# Minibinder interface review: a DUF4365 domain-containing protein

The target is a DUF4365 domain-containing protein from Methylobacteriaceae.

Target sequence: MISENWSSVSPQQIGQIAEYIARIEFAKQGFSIYIPEVDDRGVDLLIHRDDTGYVKVQVKSLRGTGYVFMRKKHFKPAPDLALCLIVFSGPSFEMFFIPSTRWLTPCGVFRDNDYPEGISAPEYGINLSRKI

Starting binder sequence: MEVENENYRAVREEDADGRVSVTVWLKDDPDGFHILQPVTSAERPVERLREFAPGLDAEVEDALRADLERLLRQ

Backbone model:
Amino acid sequence: MISENWSSVSPQQIGQIAEYIARIEFAKQGFSIYIPEVDDRGVDLLIHRDDTGYVKVQVKSLRGTGYVFMRKKHFKPAPDLALCLIVFSGPSFEMFFIPSTRWLTPCGVFRDNDYPEGISAPEYGINLSRKI
Amino acid sequence: MEVENENYRAVREEDADGRVSVTVWLKDDPDGFHILQPVTSAERPVERLREFAPGLDAEVEDALRADLERLLRQ
């Protein structure tokens, strides 16, 4: 079980925990896991199983609700790219494996923002806001 | 325990402490989802599937809910 007390864990440590969870869960599903030597492209792991091609995976995490994003320069929808989202909820977590092609038709929680005024870099996102 | 058909695979697991989790794989390419959490009812996994797979056929969603309810009653 994941700890119920997050007060002693930094945001960087939470992100690292999410990467470890993702590795464990993909291994349980029978994937081989490869870790990039250099983390300059946003890709956290590469996964492969005998009946699939290789898939690049970015890992993001949330505690409860919120917004995560991936810069478009590093996250371009393609069959070989996916997001792994870990959502922590008290002593538990949820894990989602989301093909990047989902953002070709963004709707609902899946966001697409170019920021044409130049106030921020273009991004794809997931908005898990409250249901109001 | 698991159920599998042409549309999805759902697996119930229980750890040594008796906590139950469910993993759901949707079989539509490219719409693979994986939900894993300690759960006691089908409500949360189905709510998440509606959020992350809004194009899922209603008949498939209804079947999955019934299967999850059955798996969780074990």

All structures were computed, and each effect comes from comparing predicted interfaces rather than from measurement.

## The fourth strand and its surroundings

The first variant combined L36E and R44V, and its predicted effect was strongly negative. In the starting binder, L36 on the fourth strand lay against target E25, while R44 in the helix formed a salt bridge with target E94. The variant could not be placed reliably on the target. An acid beside E25 and the removal of a salt bridge are both plausible causes.

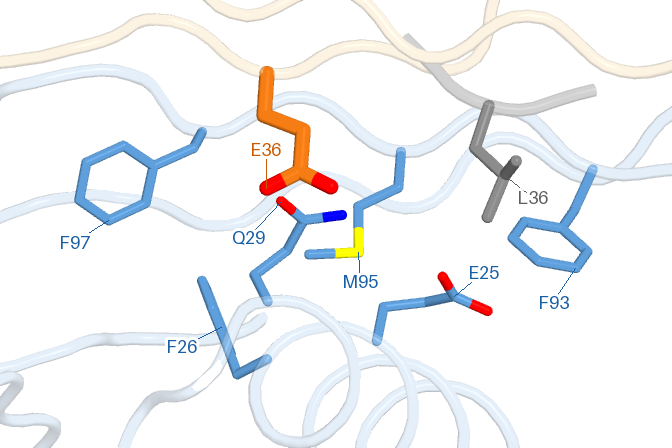
L36E laid onto the earlier pose near target E25, F93 and M95, with the old side chain gray, the new one orange and target residues blue. Only one of the repeated predictions is pictured each time, with dashes for its possible hydrogen bonds; the text counts only contacts that most of the models share.

With I35L and P54D, computed binding went down sharply. Binder I35 had rested on target F96 and made a backbone hydrogen bond to M95, whereas P54 only grazed target R102 and C107. Leucine is as hydrophobic as isoleucine but less suited to strands. That may have mattered, though no dependable pose emerged to show it.

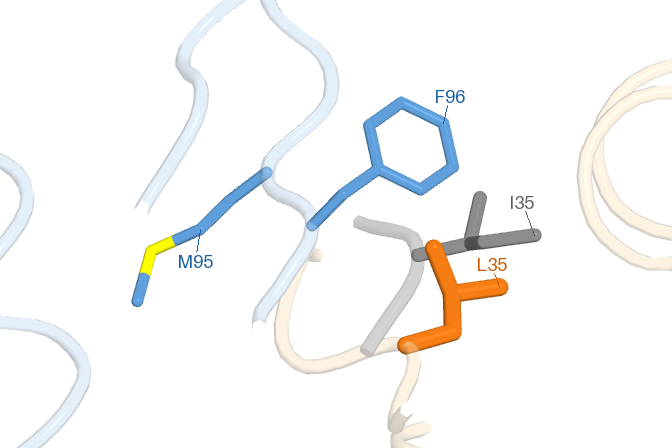
I35L beside target M95 and F96.

L36S with Q37S left the modelled interface essentially unchanged, and the starting design remained the parent sequence. Position 36 gave up its packing on target E25 and only brushed F93 and E94. Position 37 traded contact with target E94 for packing and a backbone hydrogen bond with F93, which may have compensated.

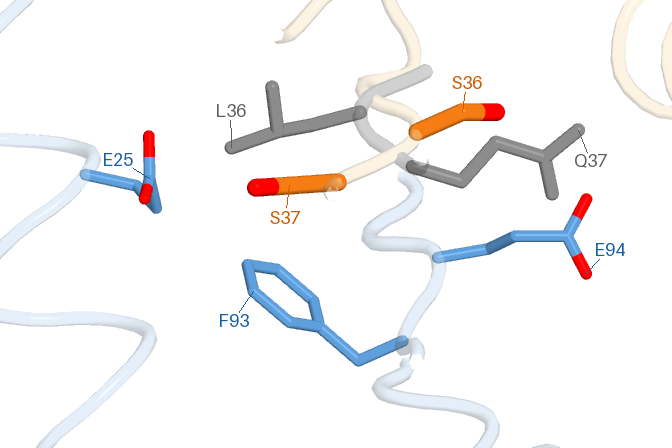
L36S and Q37S near target E25, F93 and E94.

Combining L36K, R48A and F52S brought a large predicted loss, with no credible bound arrangement. In the binder's helix, R48 had paired with target E94 and leaned on F96. F52 had occupied a hydrophobic patch formed by target L85, F96, I98, V109, F110, I126 and L128. Shrinking both probably removed much of the helix's grip, although the lysine at 36 may have contributed.

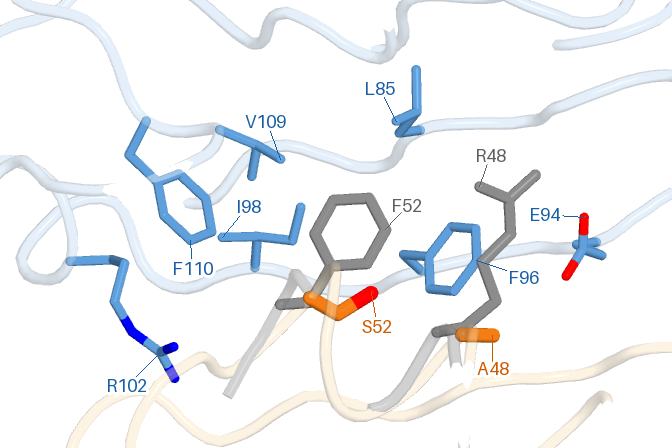
F52S and R48A laid onto the earlier pose near target E94, F96, I98 and V109.

The modelled interface deteriorated severely with Q37F and F52Y. Again the pose was uncertain. Phenylalanine put a bulky ring where glutamine had met target E94, and tyrosine added a hydroxyl at the hydrophobic patch. Either could have been a poor fit, since a buried hydroxyl generally needs both room and a hydrogen-bonding partner.

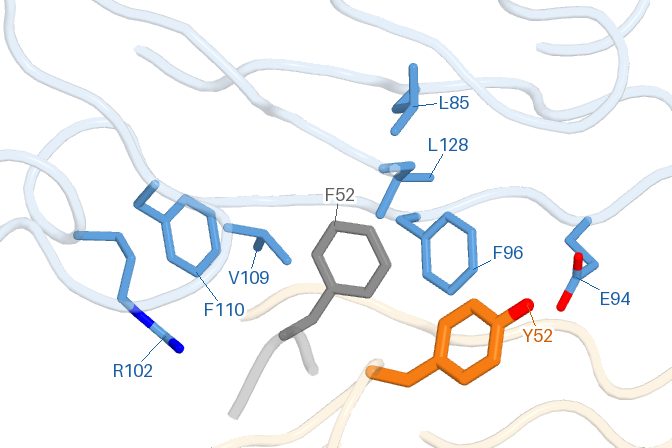
F52Y laid onto the earlier pose among target L85, F96, V109, F110 and L128.

R19V had a neutral predicted effect and was not kept. The arginine, on the binder's third strand, had only skimmed target M1, and valine made no lasting contact, so this position appeared peripheral.

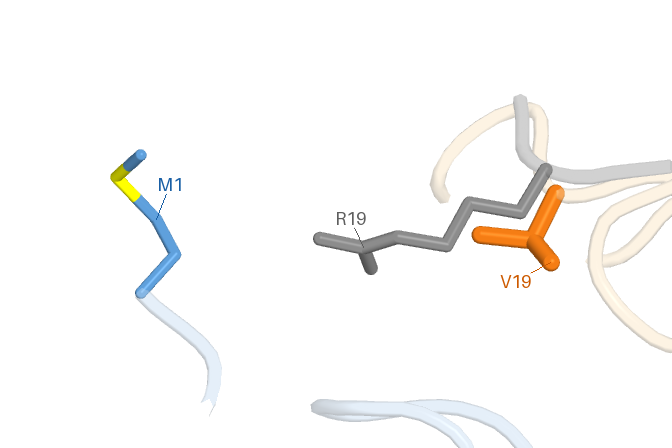
R19V near target M1.

For Q37Y with P38W, computed binding went down. Position 37 moved from target E94 to F96, and the tryptophan spread over target E25, F93, E94 and M95, where proline had touched S92. The binder shifted, and its P30 lost contact with target P99. The larger rings apparently found new surface at the expense of the original fit.

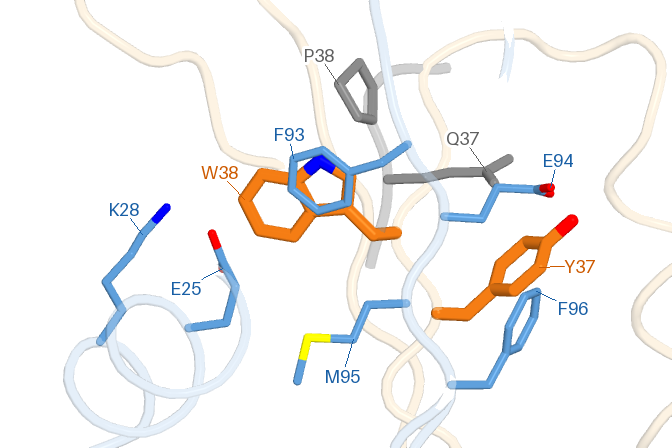
P38W and Q37Y near target E25, F93, E94, M95 and F96, with the old binder laid onto the new pose.

H34Q and I35D together had a strongly negative predicted effect. Both original residues had made backbone hydrogen bonds to the target strand carrying M95 and F96, and H34 had also touched target Q29. Aspartate is a poor strand former and a poor partner for the F96 ring, which could explain why no convincing complex formed. The glutamine's share remained unknown.

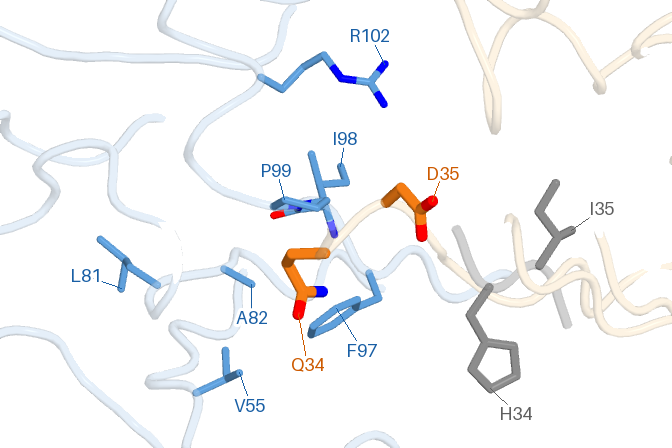
H34Q and I35D laid onto the earlier pose, with target F97, I98, P99 and R102 drawn.

## Position 34 and the loops

The variant carrying H34F, V39A and A53D gave a predicted gain and became the parent sequence. F34 settled against target F26, M95 and F97, and its backbone hydrogen bond went to F97 instead of F96. D53 formed a salt bridge with target R102, which alanine had scarcely reached. Position 39 stayed clear of the target. Elsewhere, binder Q37 gained a hydrogen bond to target E94, while binder P30 and R48 lost packing on target P99 and E94, respectively. Both the hydrophobic ring and the new charge pair suited their surroundings, so neither could be credited alone.

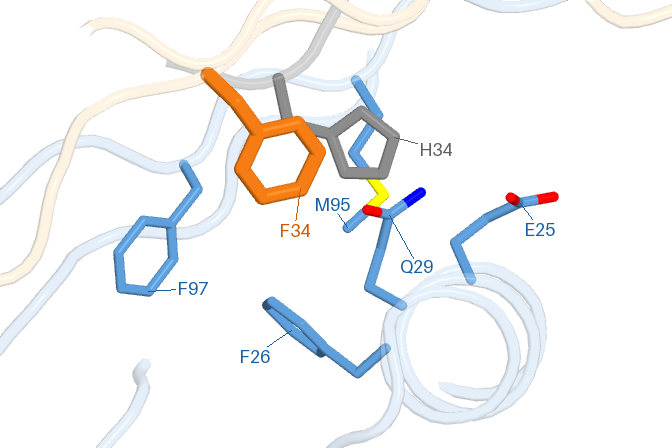
H34F near target Q29, F26, M95 and F97.

Computed binding went up with D31G, which was carried forward. Binder D31 had paired with target R102 in the starting design, but in the parent sequence it only brushed target P79 and F97. Glycine was similarly remote from F97 and P99, so the contacts did not explain the gain. It may have eased the loop's conformation or removed an unneeded charge.

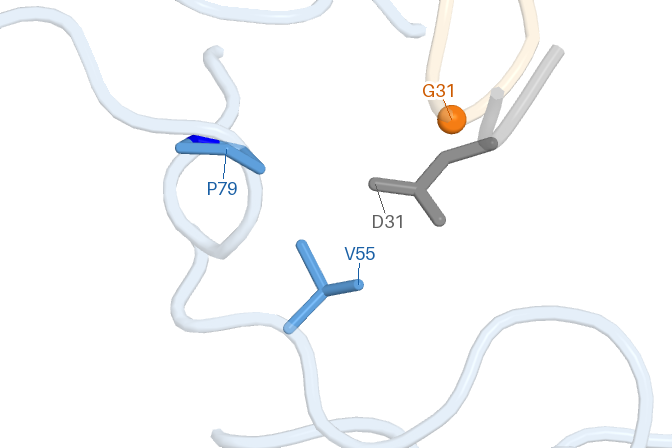
D31G with target V55 and P79.

With F34M and P45I, the modelled interface improved, and both substitutions joined the parent sequence. Methionine gave up target F26 but kept the packing on M95 and F97 and the backbone bond to F97. Binder W25 gained a hydrogen bond to target Q29, while binder L36 and P38 gained packing on target M95 and I132, respectively. The flexible methionine may have let the strand seat better. Position 45 made no steady contact before or after, but replacing a helix proline could have helped indirectly.

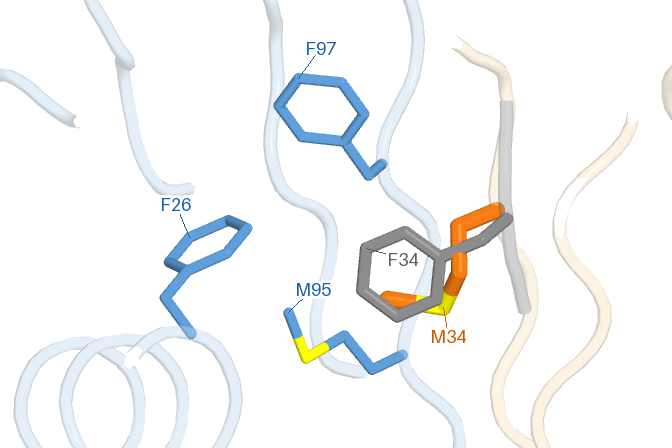
F34M with target F26, M95 and F97.

## The surface between target E94 and R102

D29T, L36V and Q37N produced a predicted loss. Binder D29 had lain against target P99 and formed a salt bridge with R102, and threonine did neither. V36 lost the leucine's packing on target E25, F93 and M95, along with its backbone bond to M95. The shorter N37 no longer hydrogen-bonded to target E94. Since serines at 36 and 37 had been tolerated in the starting design, size alone was an incomplete explanation.

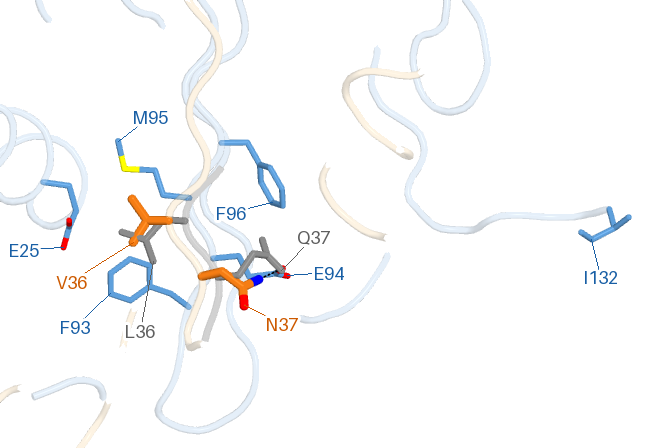
L36V and Q37N near target E25, F93, E94 and M95.

Computed binding went down steeply with D29E, R44A and R48D. Binder E29 kept the negative charge but lost target P99 and R102, while R44 had had only a glancing contact with target I132 to lose. R48 had formed a salt bridge with target E94, packed on F96 and L128, and hydrogen-bonded to the R130 backbone. Aspartate retained the F96 contact but set like charges together at E94, a likely contributor. New contacts from binder P30 and E51 did not make up the difference.

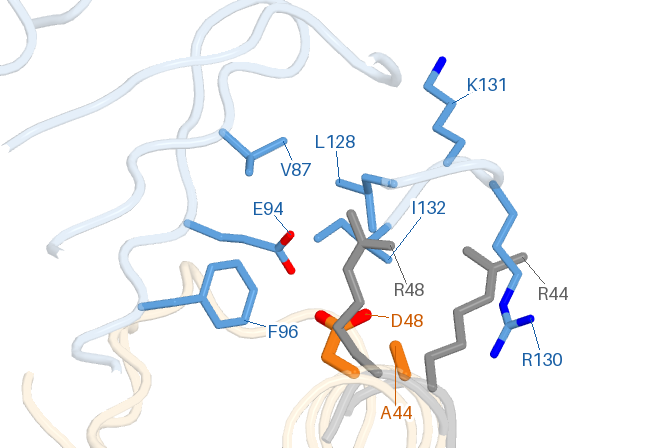
R48D and R44A near target E94, F96, L128, R130 and I132.

E13I, I35V and E51D caused a large predicted loss. Replacing binder E13 removed a salt bridge with target K28, along with an unfavorable approach to E25. V35 no longer packed on target F96. D51 formed a salt bridge with target R130 but lacked the parent's backbone bond to V109, and the binder's D29 came away from target R102. The damage could not be assigned to one substitution.

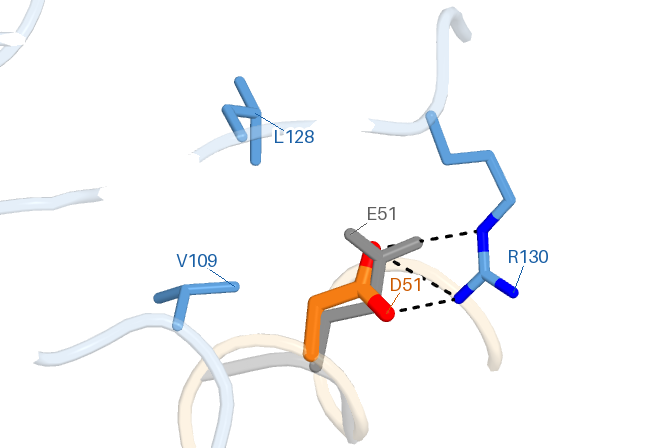
E51D near target V109, L128 and R130.

The predicted effect of R19T, R44K and F52L was negative. Positions 19 and 44 lost only faint contacts with target M1 and I132. L52 still touched target F96, but lost I98, V109, L128 and the backbone hydrogen bond to R102. Binder D28 took over the R102 salt bridge from D29. Incomplete filling of the hydrophobic patch was the likeliest cause.

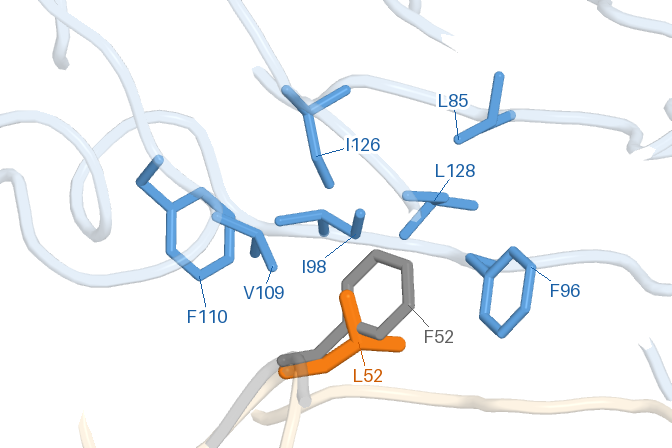
F52L among target F96, I98, V109 and L128.

With E13L, T23Q and F33W, the modelled interface deteriorated greatly. Binder L13 could not pair with target K28, and position 23 remained at the fringe of target Q29. W33 kept target P99 and R102 but lost I98, while binder W25 lost its hold on target Q29 and F31. The larger ring may have disturbed neighboring packing, though the missing salt bridge was another candidate.

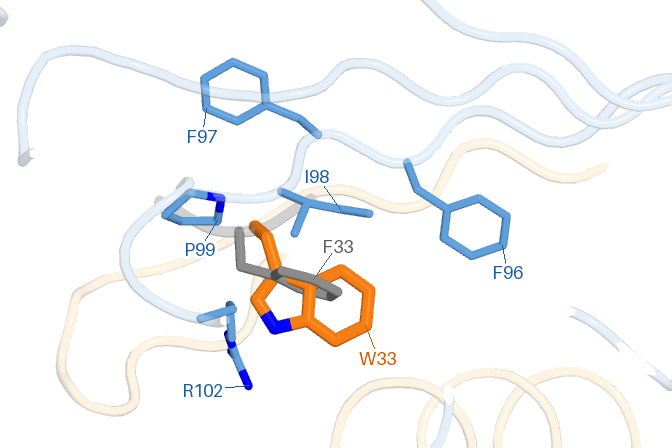
F33W near target I98, P99 and R102.

R48N on its own sent computed binding down sharply. Asparagine hydrogen-bonded to target E94 and K131, but lost the salt bridge, the packing on F96 and L128, and the bond to the R130 backbone. Binder L36 and Q37 also lost contacts with target M95 and E94, respectively. Arginine's combination of reach and positive charge therefore seemed important, consistent with the predicted losses in the variants carrying alanine or aspartate here.

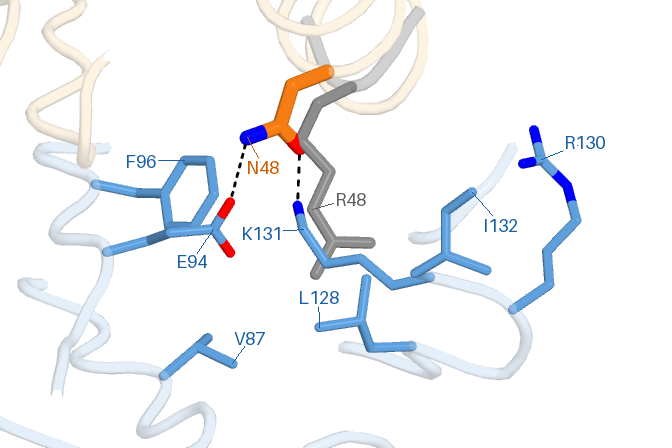
R48N near target E94, F96, L128, R130 and K131.

## What the target favors

The best design carried D31G, H34M, V39A, P45I and A53D. Its interface was confidently modelled and represented a large predicted gain over the start.

Final binder sequence: MEVENENYRAVREEDADGRVSVTVWLKDDPGGFMILQPATSAERIVERLREFDPGLDAEVEDALRADLERLLRQ

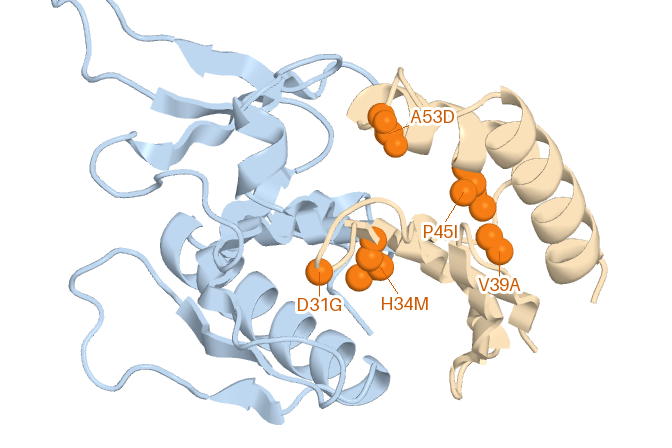
The whole final complex, with the target pale blue, the binder pale orange and side chains that differ from the start as orange spheres.

The predictions favor a binder strand paired with the target backbone at M95 and F97, with methionine or phenylalanine at 34 and isoleucine at 35 against target F96. In the helix, they favor arginine at 48 to reach target E94, and phenylalanine at 52 to cover target F96, I98, V109 and L128. Aspartates at 29 and 53 complement target R102, and glutamate at 13 complements K28. Binder W25 and F33 add aromatic packing around target F97 and I98, and glycine is preferred over aspartate at 31.

The predictions argue against short side chains at 48, replacements for F52 or I35, charges at 36, and large rings at 37 and 38. Only the preferences for R48 and G31 were isolated by single substitutions, so the rest are less certain.